How does an antibody hold a surface where charged and polar side chains lie among greasy ones? Burying a hydrocarbon or a ring usually pays, while burying a polar group without a partner usually costs. That was the problem at this site on PhnG, a phosphonate C-P lyase system protein from Bacillota, where helices, loops and a strand came together.

The target sequence: MQRKRRTTILVKSGKQLAKLFAGEIIQNYPVVTVQEPQNGLIMIKMRESAQNKLFYLGEVFVTECKVQVGNVLGVGIIQDDQPEMAYYLALIDAAYNADLAETKRWEAMLTEEENRIMAREAQERFTLLKTTVNFETMDVLGGATN

The starting antibody Fv: VH: QVQLQQSGPGLVKPSGTLSLTCAVSGASISQRGLSSWVRQSPGRGLEWIGGIMSQEDTLYSPSLKSRVTMSVDQPKNQFSLHLTSVTAADTAVYYCARSSFPSDYWGQGTLVTVSS VL: DIQLTQSPSSLSVSVGDRVTITCRASQATLINLAWYQQKPGKAPKLLLYAAYFLASGVPSRFSGSGSGTDFTLTISSLQPEDFATYYCQHKSEEPFFGGGTKVEIK

A model of the two together, with the target as the first chain:
């Protein structure tokens, strides 16, 4: 499952599913914190379609954490001041990057949670304007490969 | 299903080397996972000795780091502990363990006595 | 280094009692805490991981709570098979065990 899709599910599910997955990794693997959860700003850019240029829309306040599981890096980034969730997402990211056995079992759990979320959102009867914001993270901060 | 079987001598002379082996059945040690050694003595309680993910990925207790090595024998599906320069303080029950969600797995324990 | 202090060191209790065991860490920890049960002559057995989650096959009468530096293992109604020694463990780069809490028959 792609990082964007699984992170969306974990955030919309609340903290408990991410905590469960992170806890399995902490229990079963050596974990090293490379960068403690810390606050930052991520620039939001939008690609202008007529000239295909990037322009700055604003900044989003985030918490970022970096961990290693075994020797494999994971990065967790979440909006607002959420140090615990950033830590959980970093562990989950490392688990996927390392292709750990737990991630295969997580696929079914994430898919089930995604269906539950969609059903809940359909029942809430909110038909308010859909706001679509395209996010583009600068390579200097978020795109580094290890 | 997964079982850990320990082997190795229960008596070691002072200044000698303590050597134990843990044989894994029901799973391959080439699968990612942490294989560990823990010891227990009346005066020290439970003490983590170290863990190994691969021959290049080891983590040892700082208090034992100068005397401990661990290794993996993938063909035999085994991992081993070596503790050098032993003294009476190293007398303990030694356990191997392997974490594999949804369970942890432990060996049966080996009492190792350091005595002349 | 994180030190773990368990209290009490021992308990004298009866079947059916609610049992509470505490583990205090020298530094704040998040979910990097596990609980183990050990019976005489046996290896430790994982009860709880990530402070709160039951390991496979562990009865629901076991539960974990707490945050920061103070964590608690609770047995809601003690059964005869629960007489054992209980250990907390901090799960990080350098795992440490608490000193243990022995739960004995009254």
């Amino acid at each position: 499952m792609q990082r964007k899709r699984r992170t969306t599910i974990l955030v919309k599910s609340g903290k408990q599913l991410a905590k469960l997955f992170a806890g399995e990794i902490i229990q079963n693997y050596p974990v090293v914190t490379v960068q403690e959860p810390q606050n930052g700003l991520i620039m939001i850019k939008m690609r202008e379609s007529a000239q295909n240029k990037l322009f700055y829309l604003g900044e989003v306040f985030v918490t970022e954490c970096k961990v290693q599981v075994g020797n494999v890096l994971g990065v967790g980034i979440i909006q607002d001041d959420q140090p615990e969730m950033a830590y959980y997402l970093a562990l989950i990211d490392a688990a996927y990057n390392a292709d750990l056995a737990e991630t295969k079992r997580w696929e079914a759990m994430l898919t089930e949670e995604e269906n539950r979320i969609m059903a809940r959102e359909a029942q809430e009867r909110f038909t308010l304007l859909k706001t679509t914001v395209n996010f583009e993270t600068m390579d200097v901060l978020g795109g580094a490969t290890n | 299903q997964v079982q850990l079987q320990q082997s190795g001598p229960g008596l070691v002379k002072p200044s000698g080397t303590l050597s134990l082996t843990c044989a894994v059945s029901g799973a391959s040690i080439s699968q990612r996972g942490l294989s560990s050694w823990v010891r227990q003595s009346p005066g020290r309680g439970l003490e983590w000795i170290g863990g190994i993910m691969s021959q290049e990925d080891t983590l040892y207790s700082p208090s034992l780091k100068s005397r401990v090595t661990m290794s993996v024998d993938q063909p035999k599906n085994q991992f081993s502990l070596h503790l050098t320069s032993v003294t009476a303080a190293d007398t303990a029950v030694y356990y191997c363990a392997r974490s594999s969600f949804p369970s942890d797995y432990w060996g049966q324990g080996t009492l190792v006595t350091v005595s002349s | 280094d994180i030190q773990l202090t368990q209290s009490p060191s021992s308990l004298s209790v009866s079947v059916g009692d609610r049992v509470t065991i505490t583990c205090r860490a020298s530094q704040a920890t998040l979910i990097n805490l596990a609980w183990y049960q050990q019976k005489p002559g046996k290896a430790p057995k994982l009860l709880l991981y990530a402070a709160y989650f039951l390991a496979s096959g562990v009865p629901s009468r076991f539960s974990g709570s707490g945050s920061g530096t103070d964590f608690t293992l609770t047995i809601s109604s003690l059964q005869p098979e629960d007489f054992a020694t209980y250990y907390c463990q901090h799960k990080s780069e350098e795992p440490f065990f608490g000193g243990g809490t022995k739960v004995e028959i009254k």

Nothing here was measured: the structures were predicted, and each mutation's effect was inferred from how the model scored the interface. Antibody residues carry VH or VL and are numbered sequentially along each chain; unlabelled residues belong to the target.

The first candidate was VH M53I+D57H. The methionine had rested against Y29 and P30, while the aspartate only grazed G70 and N71. The modelled interaction became far weaker, and no reliable pose emerged. Branched isoleucine may have fitted poorly where flexible methionine lay, but the histidine could equally have been responsible.

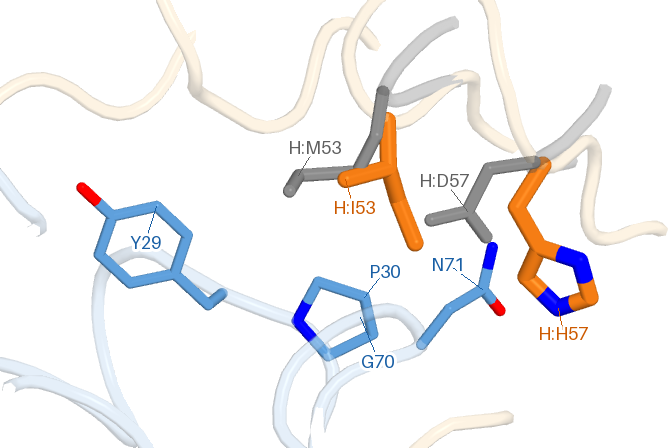
VH M53I+D57H near Y29, P30, G70 and N71, with old side chains gray, new ones orange and target residues blue. The close-ups each come from a single predicted structure, whose polar contacts are dashed; the text follows the consensus of the predictions, so the two can differ.

Next came VH P102S, at a CDR-H3 proline with no consistent target contact. This candidate was far inferior by the score and could not be placed with confidence. Contacts did not explain that; perhaps proline's ring had held the loop in shape.

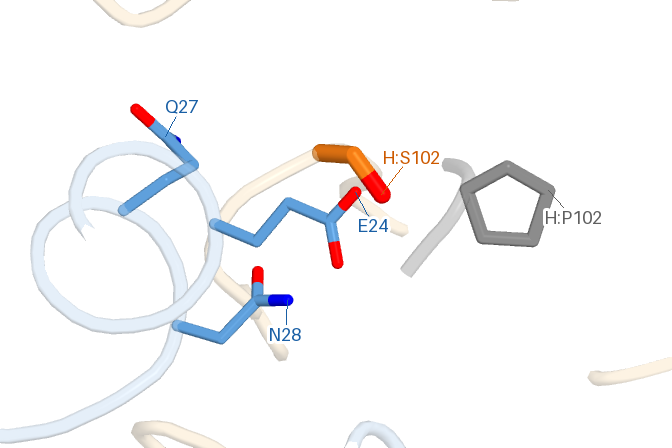
VH P102S, overlaid on the parent's pose, near E24, Q27 and N28.

In VL F53L+K91V, the phenylalanine had lain against K19 and L20, and the lysine against Q27. The predicted interaction weakened sharply, leaving no trustworthy pose. Both replacements were smaller, so either might have fallen short of the helix.

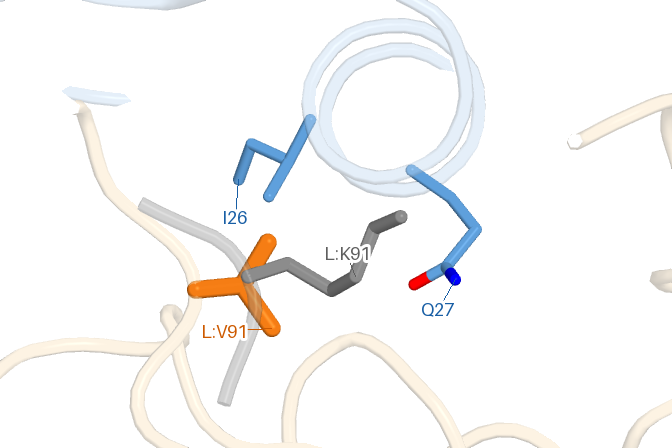
VL K91V beside I26 and Q27.

VH L34W+VL E93A changed a leucine that touched P30 and a glutamate that touched V32. Here the modelled interaction grew stronger, and this became the parent sequence. VH W34 covered both Y29 and P30, and VL A93 formed a backbone-to-backbone hydrogen bond with V31. Nearby, VH R32 bonded to the A98 backbone, and VH L59 met P30 as VH M53 left it. The broad indole plausibly suited the two rings, and alanine may have let the backbones approach, though their contributions were not separated.

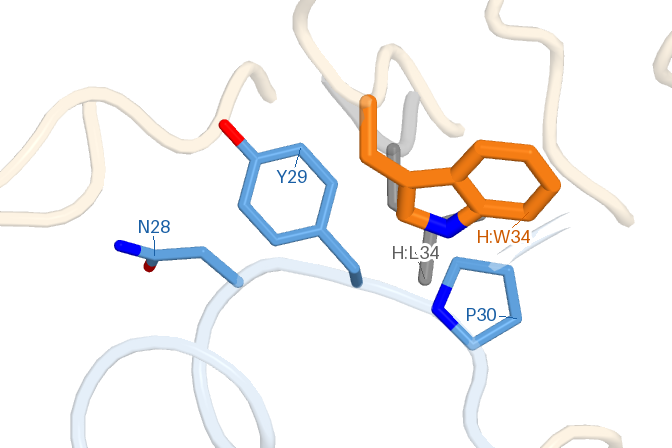
VH L34W with N28, Y29 and P30.

Then came VH L59A+VL I31F+N32A+S92T. VH L59 had contacted P30, and VL I31 had nestled among K19, I26 and Y88. VL N32 had touched I26 and hydrogen-bonded to Y87, while VL S92 brushed P30 and V31. The score put this candidate far below the parent, with its pose unresolved. Lost packing, crowding by phenylalanine or the missing hydrogen bond could each have contributed.

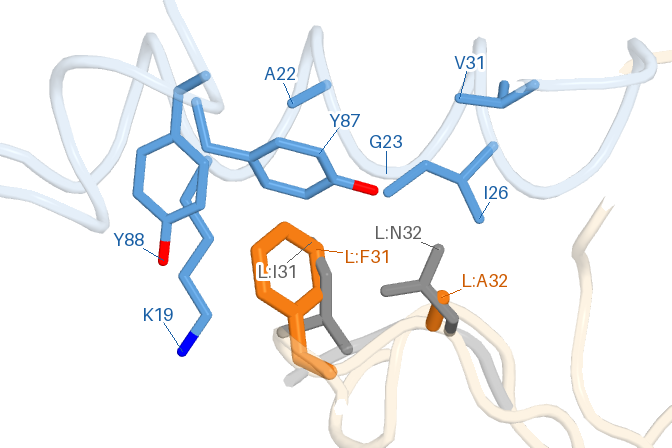
VL I31F+N32A amid K19, I26, Y87 and Y88.

VH R32S+VL A50N+F53L+A93L altered the arginine reaching A98 and L100, the alanine against G23, the ring over K19 and L20, and the alanine bonded to V31. The modelled interaction was much weaker, and the placement uncertain. A helix glycine lets a partner come very close, so asparagine may have been too large opposite G23, one suspect among several.

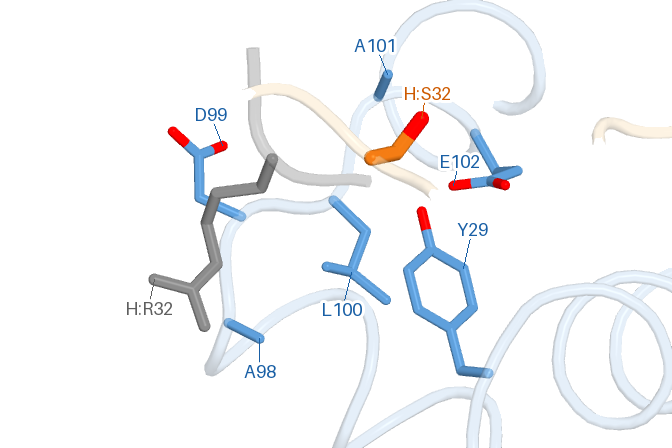
VH R32S near Y29, A98 and L100.

VL L30F replaced a leucine lying against E84, Y87 and Y88. It proved superior by the score and was carried forward. The phenylalanine kept E84 and Y87, gave up Y88 and reached P37 and P83, while VL N32 added packing against Y87. A flat ring probably filled this proline-lined patch more fully.

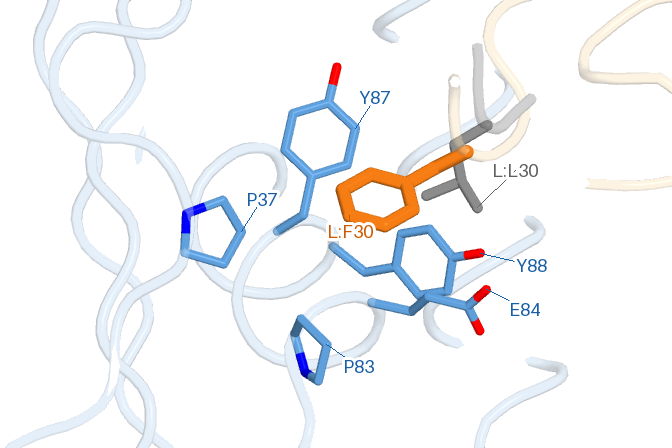
VL L30F among P37, P83, E84, Y87 and Y88.

The next candidate was VH R32G+L59Y+F101Q+S103L. In that order, the old residues had touched L100, P30, E24 with R105, and, faintly, N28. The modelled interaction strengthened, and all four mutations entered the parent sequence. VH Q101 hydrogen-bonded to R105, VH Y59 stayed on P30, VH G32 skimmed Y29, and VH L103 found no lasting contact. The backbone of VH G33 now bonded to Y29, and that of VH W34 to the N28 backbone. Glycine may have let CDR-H1 settle closer, and an amide suits arginine, but no mutation could be credited alone.

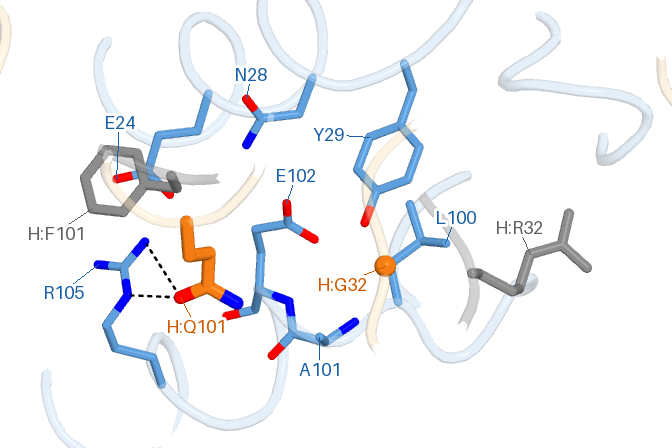
VH F101Q+R32G with E24, N28, Y29, L100 and R105.

VH E56D shortened an acid that only just reached N71. The score was essentially unchanged, and the parent stayed. Aspartate made the same glancing contact, suggesting that little depended on this side chain's length.

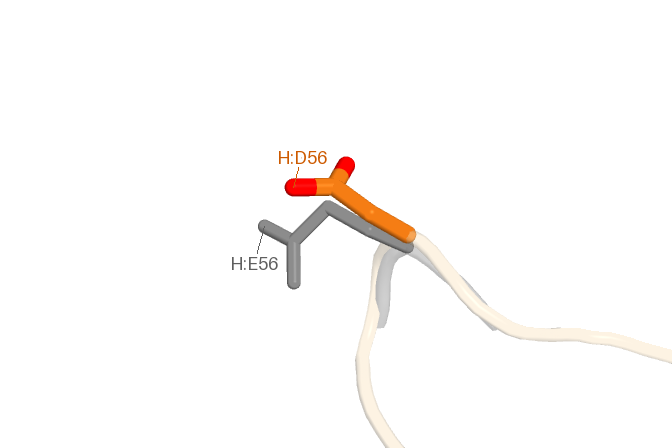
VH E56D, with no target residue close enough to draw.

VH D57E+S100R+VL F30W+N32Y enlarged four residues. VH D57 had grazed G70 and N71, and VH S100 had grazed N28. VL F30 had occupied the P37 patch, and VL N32 had touched I26 and bonded to Y87. The result was far inferior by the score, without a dependable pose. The added bulk may have overfilled the space around Y87.

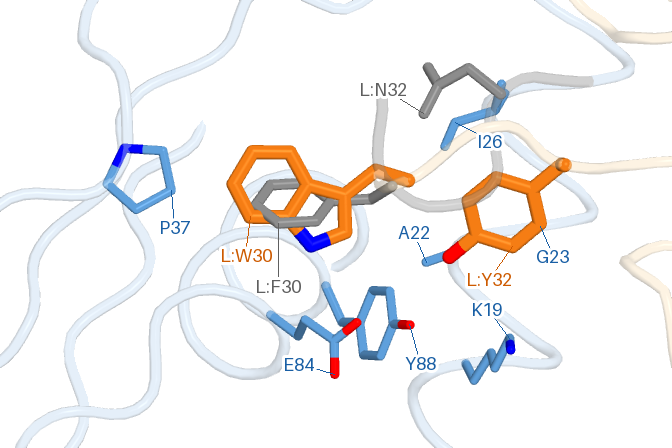
VL N32Y+F30W near I26, P37, E84 and Y88.

In VH G33R+VL Y49V+S92Y+A93V, the glycine had bonded to Y29 and the tyrosine had spanned G23, E24 and Q27. The serine had brushed P30 and V31, and the alanine had paired with the V31 backbone. The modelled interaction got weaker. Yet VH R33 made a salt bridge with E102, VL Y92 touched V31 and V32 and bonded to the T33 backbone, and VL V93 kept the V31 bond. However, VL V49 reached only Q27, and the bonds from VH G33 to Y29 and VL Y36 to Q27 disappeared. Those losses apparently outweighed the gains.

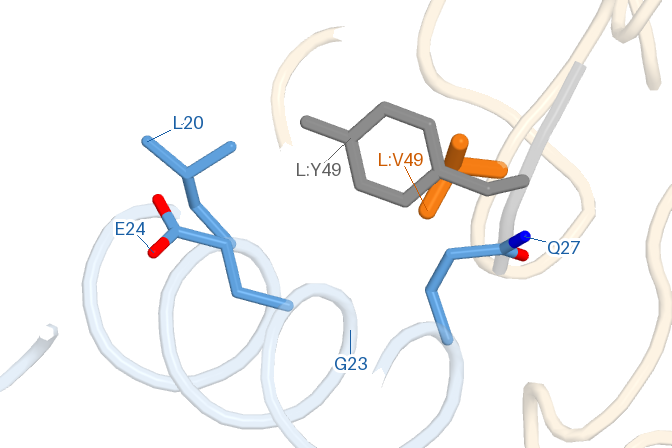
VL Y49V facing L20, G23, E24 and Q27.

VH S99A+VL F53H+K91F+A93S changed residues contacting, respectively, N28, K19 with L20, I26 with Q27, and the V31 backbone. It fell far behind the parent by the score, and the model settled on no convincing pose. Histidine may have been too polar for L20, or phenylalanine too rigid beside Q27; the cause remained open.

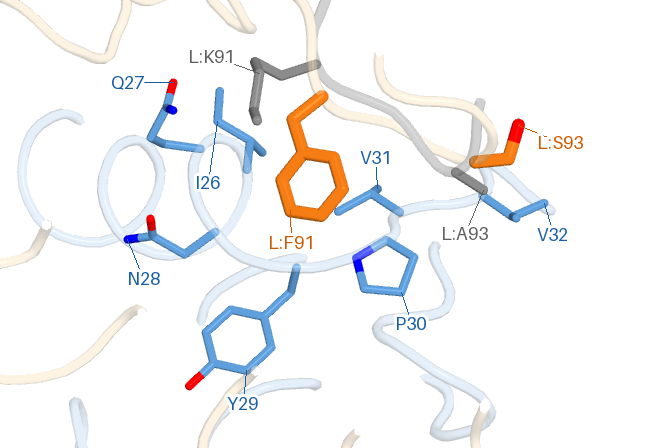
VL K91F+A93S along the target stretch from I26 to V32.

With VH D57E+VL S92N, the old residues had only light contacts, the aspartate with G70 and N71 and the serine with P30 and V31. The predicted interaction held about level, so neither mutation was kept. VL N92 remained peripheral, while VH E57 lay against N71 and hydrogen-bonded to its side chain and backbone. Bonds at an exposed edge may do little more than replace those to water.

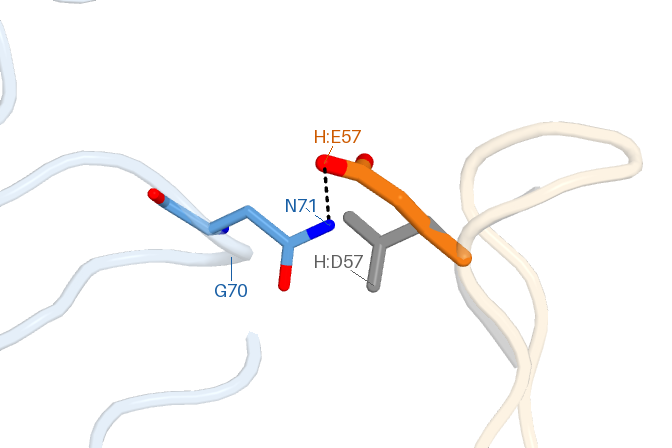
VH D57E beside G70 and N71.

VL N32L swapped the asparagine that touched I26 and Y87, and hydrogen-bonded to the latter, for a similarly sized hydrocarbon. The modelled interaction became far weaker. Leucine still touched both residues but could not make the bond. That pointed to the amide as important, consistent with the alanine and tyrosine candidates, although those carried other mutations.

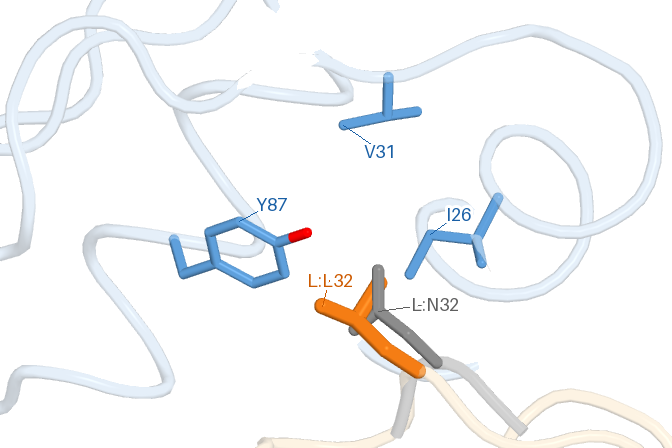
VL N32L with I26, V31 and Y87.

The best design overall therefore combined VH R32G+L34W+L59Y+F101Q+S103L with VL L30F+E93A. It was far superior to the start by the score, and its interface was confidently predicted.

Its sequence: VH: QVQLQQSGPGLVKPSGTLSLTCAVSGASISQGGWSSWVRQSPGRGLEWIGGIMSQEDTYYSPSLKSRVTMSVDQPKNQFSLHLTSVTAADTAVYYCARSSQPLDYWGQGTLVTVSS VL: DIQLTQSPSSLSVSVGDRVTITCRASQATFINLAWYQQKPGKAPKLLLYAAYFLASGVPSRFSGSGSGTDFTLTISSLQPEDFATYYCQHKSAEPFFGGGTKVEIK

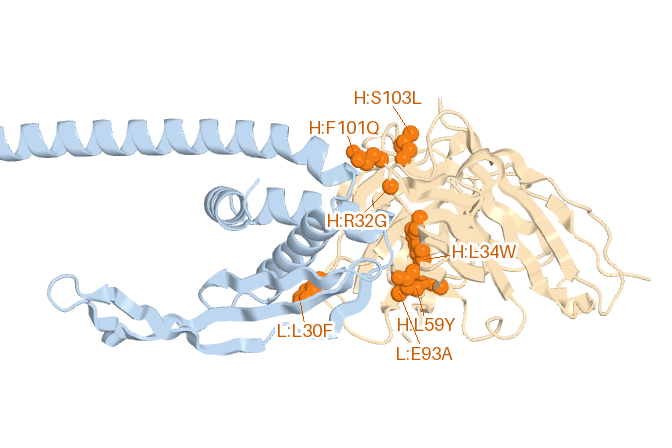
The final complex, with the target pale blue, the antibody pale orange and side chains that differ from the start as orange spheres.

So what did this target want? The predictions favored rings against its proline-bearing patches: VL F30 by P37 and P83, and VH W34, alongside VH M53 and Y59, around Y29 and P30. They favored a hydrogen-bonding amide at VL N32 for Y87 and, less certainly, at VH Q101 for R105. Backbone bonds from VH G33, VH W34 and VL A93 held the stretch from N28 to V31.

Along the helix from K19 to Q27, the preferred design kept aromatic VL Y49 and F53, small VL A50, aliphatic VL I31, long VL K91 and the bond from VL Y36, though the evidence there came from combined mutations. The predictions argued against replacing VH P102 with serine or making VL N32 purely hydrophobic, and they gave no clear reward for extra hydrogen bonds out at N71.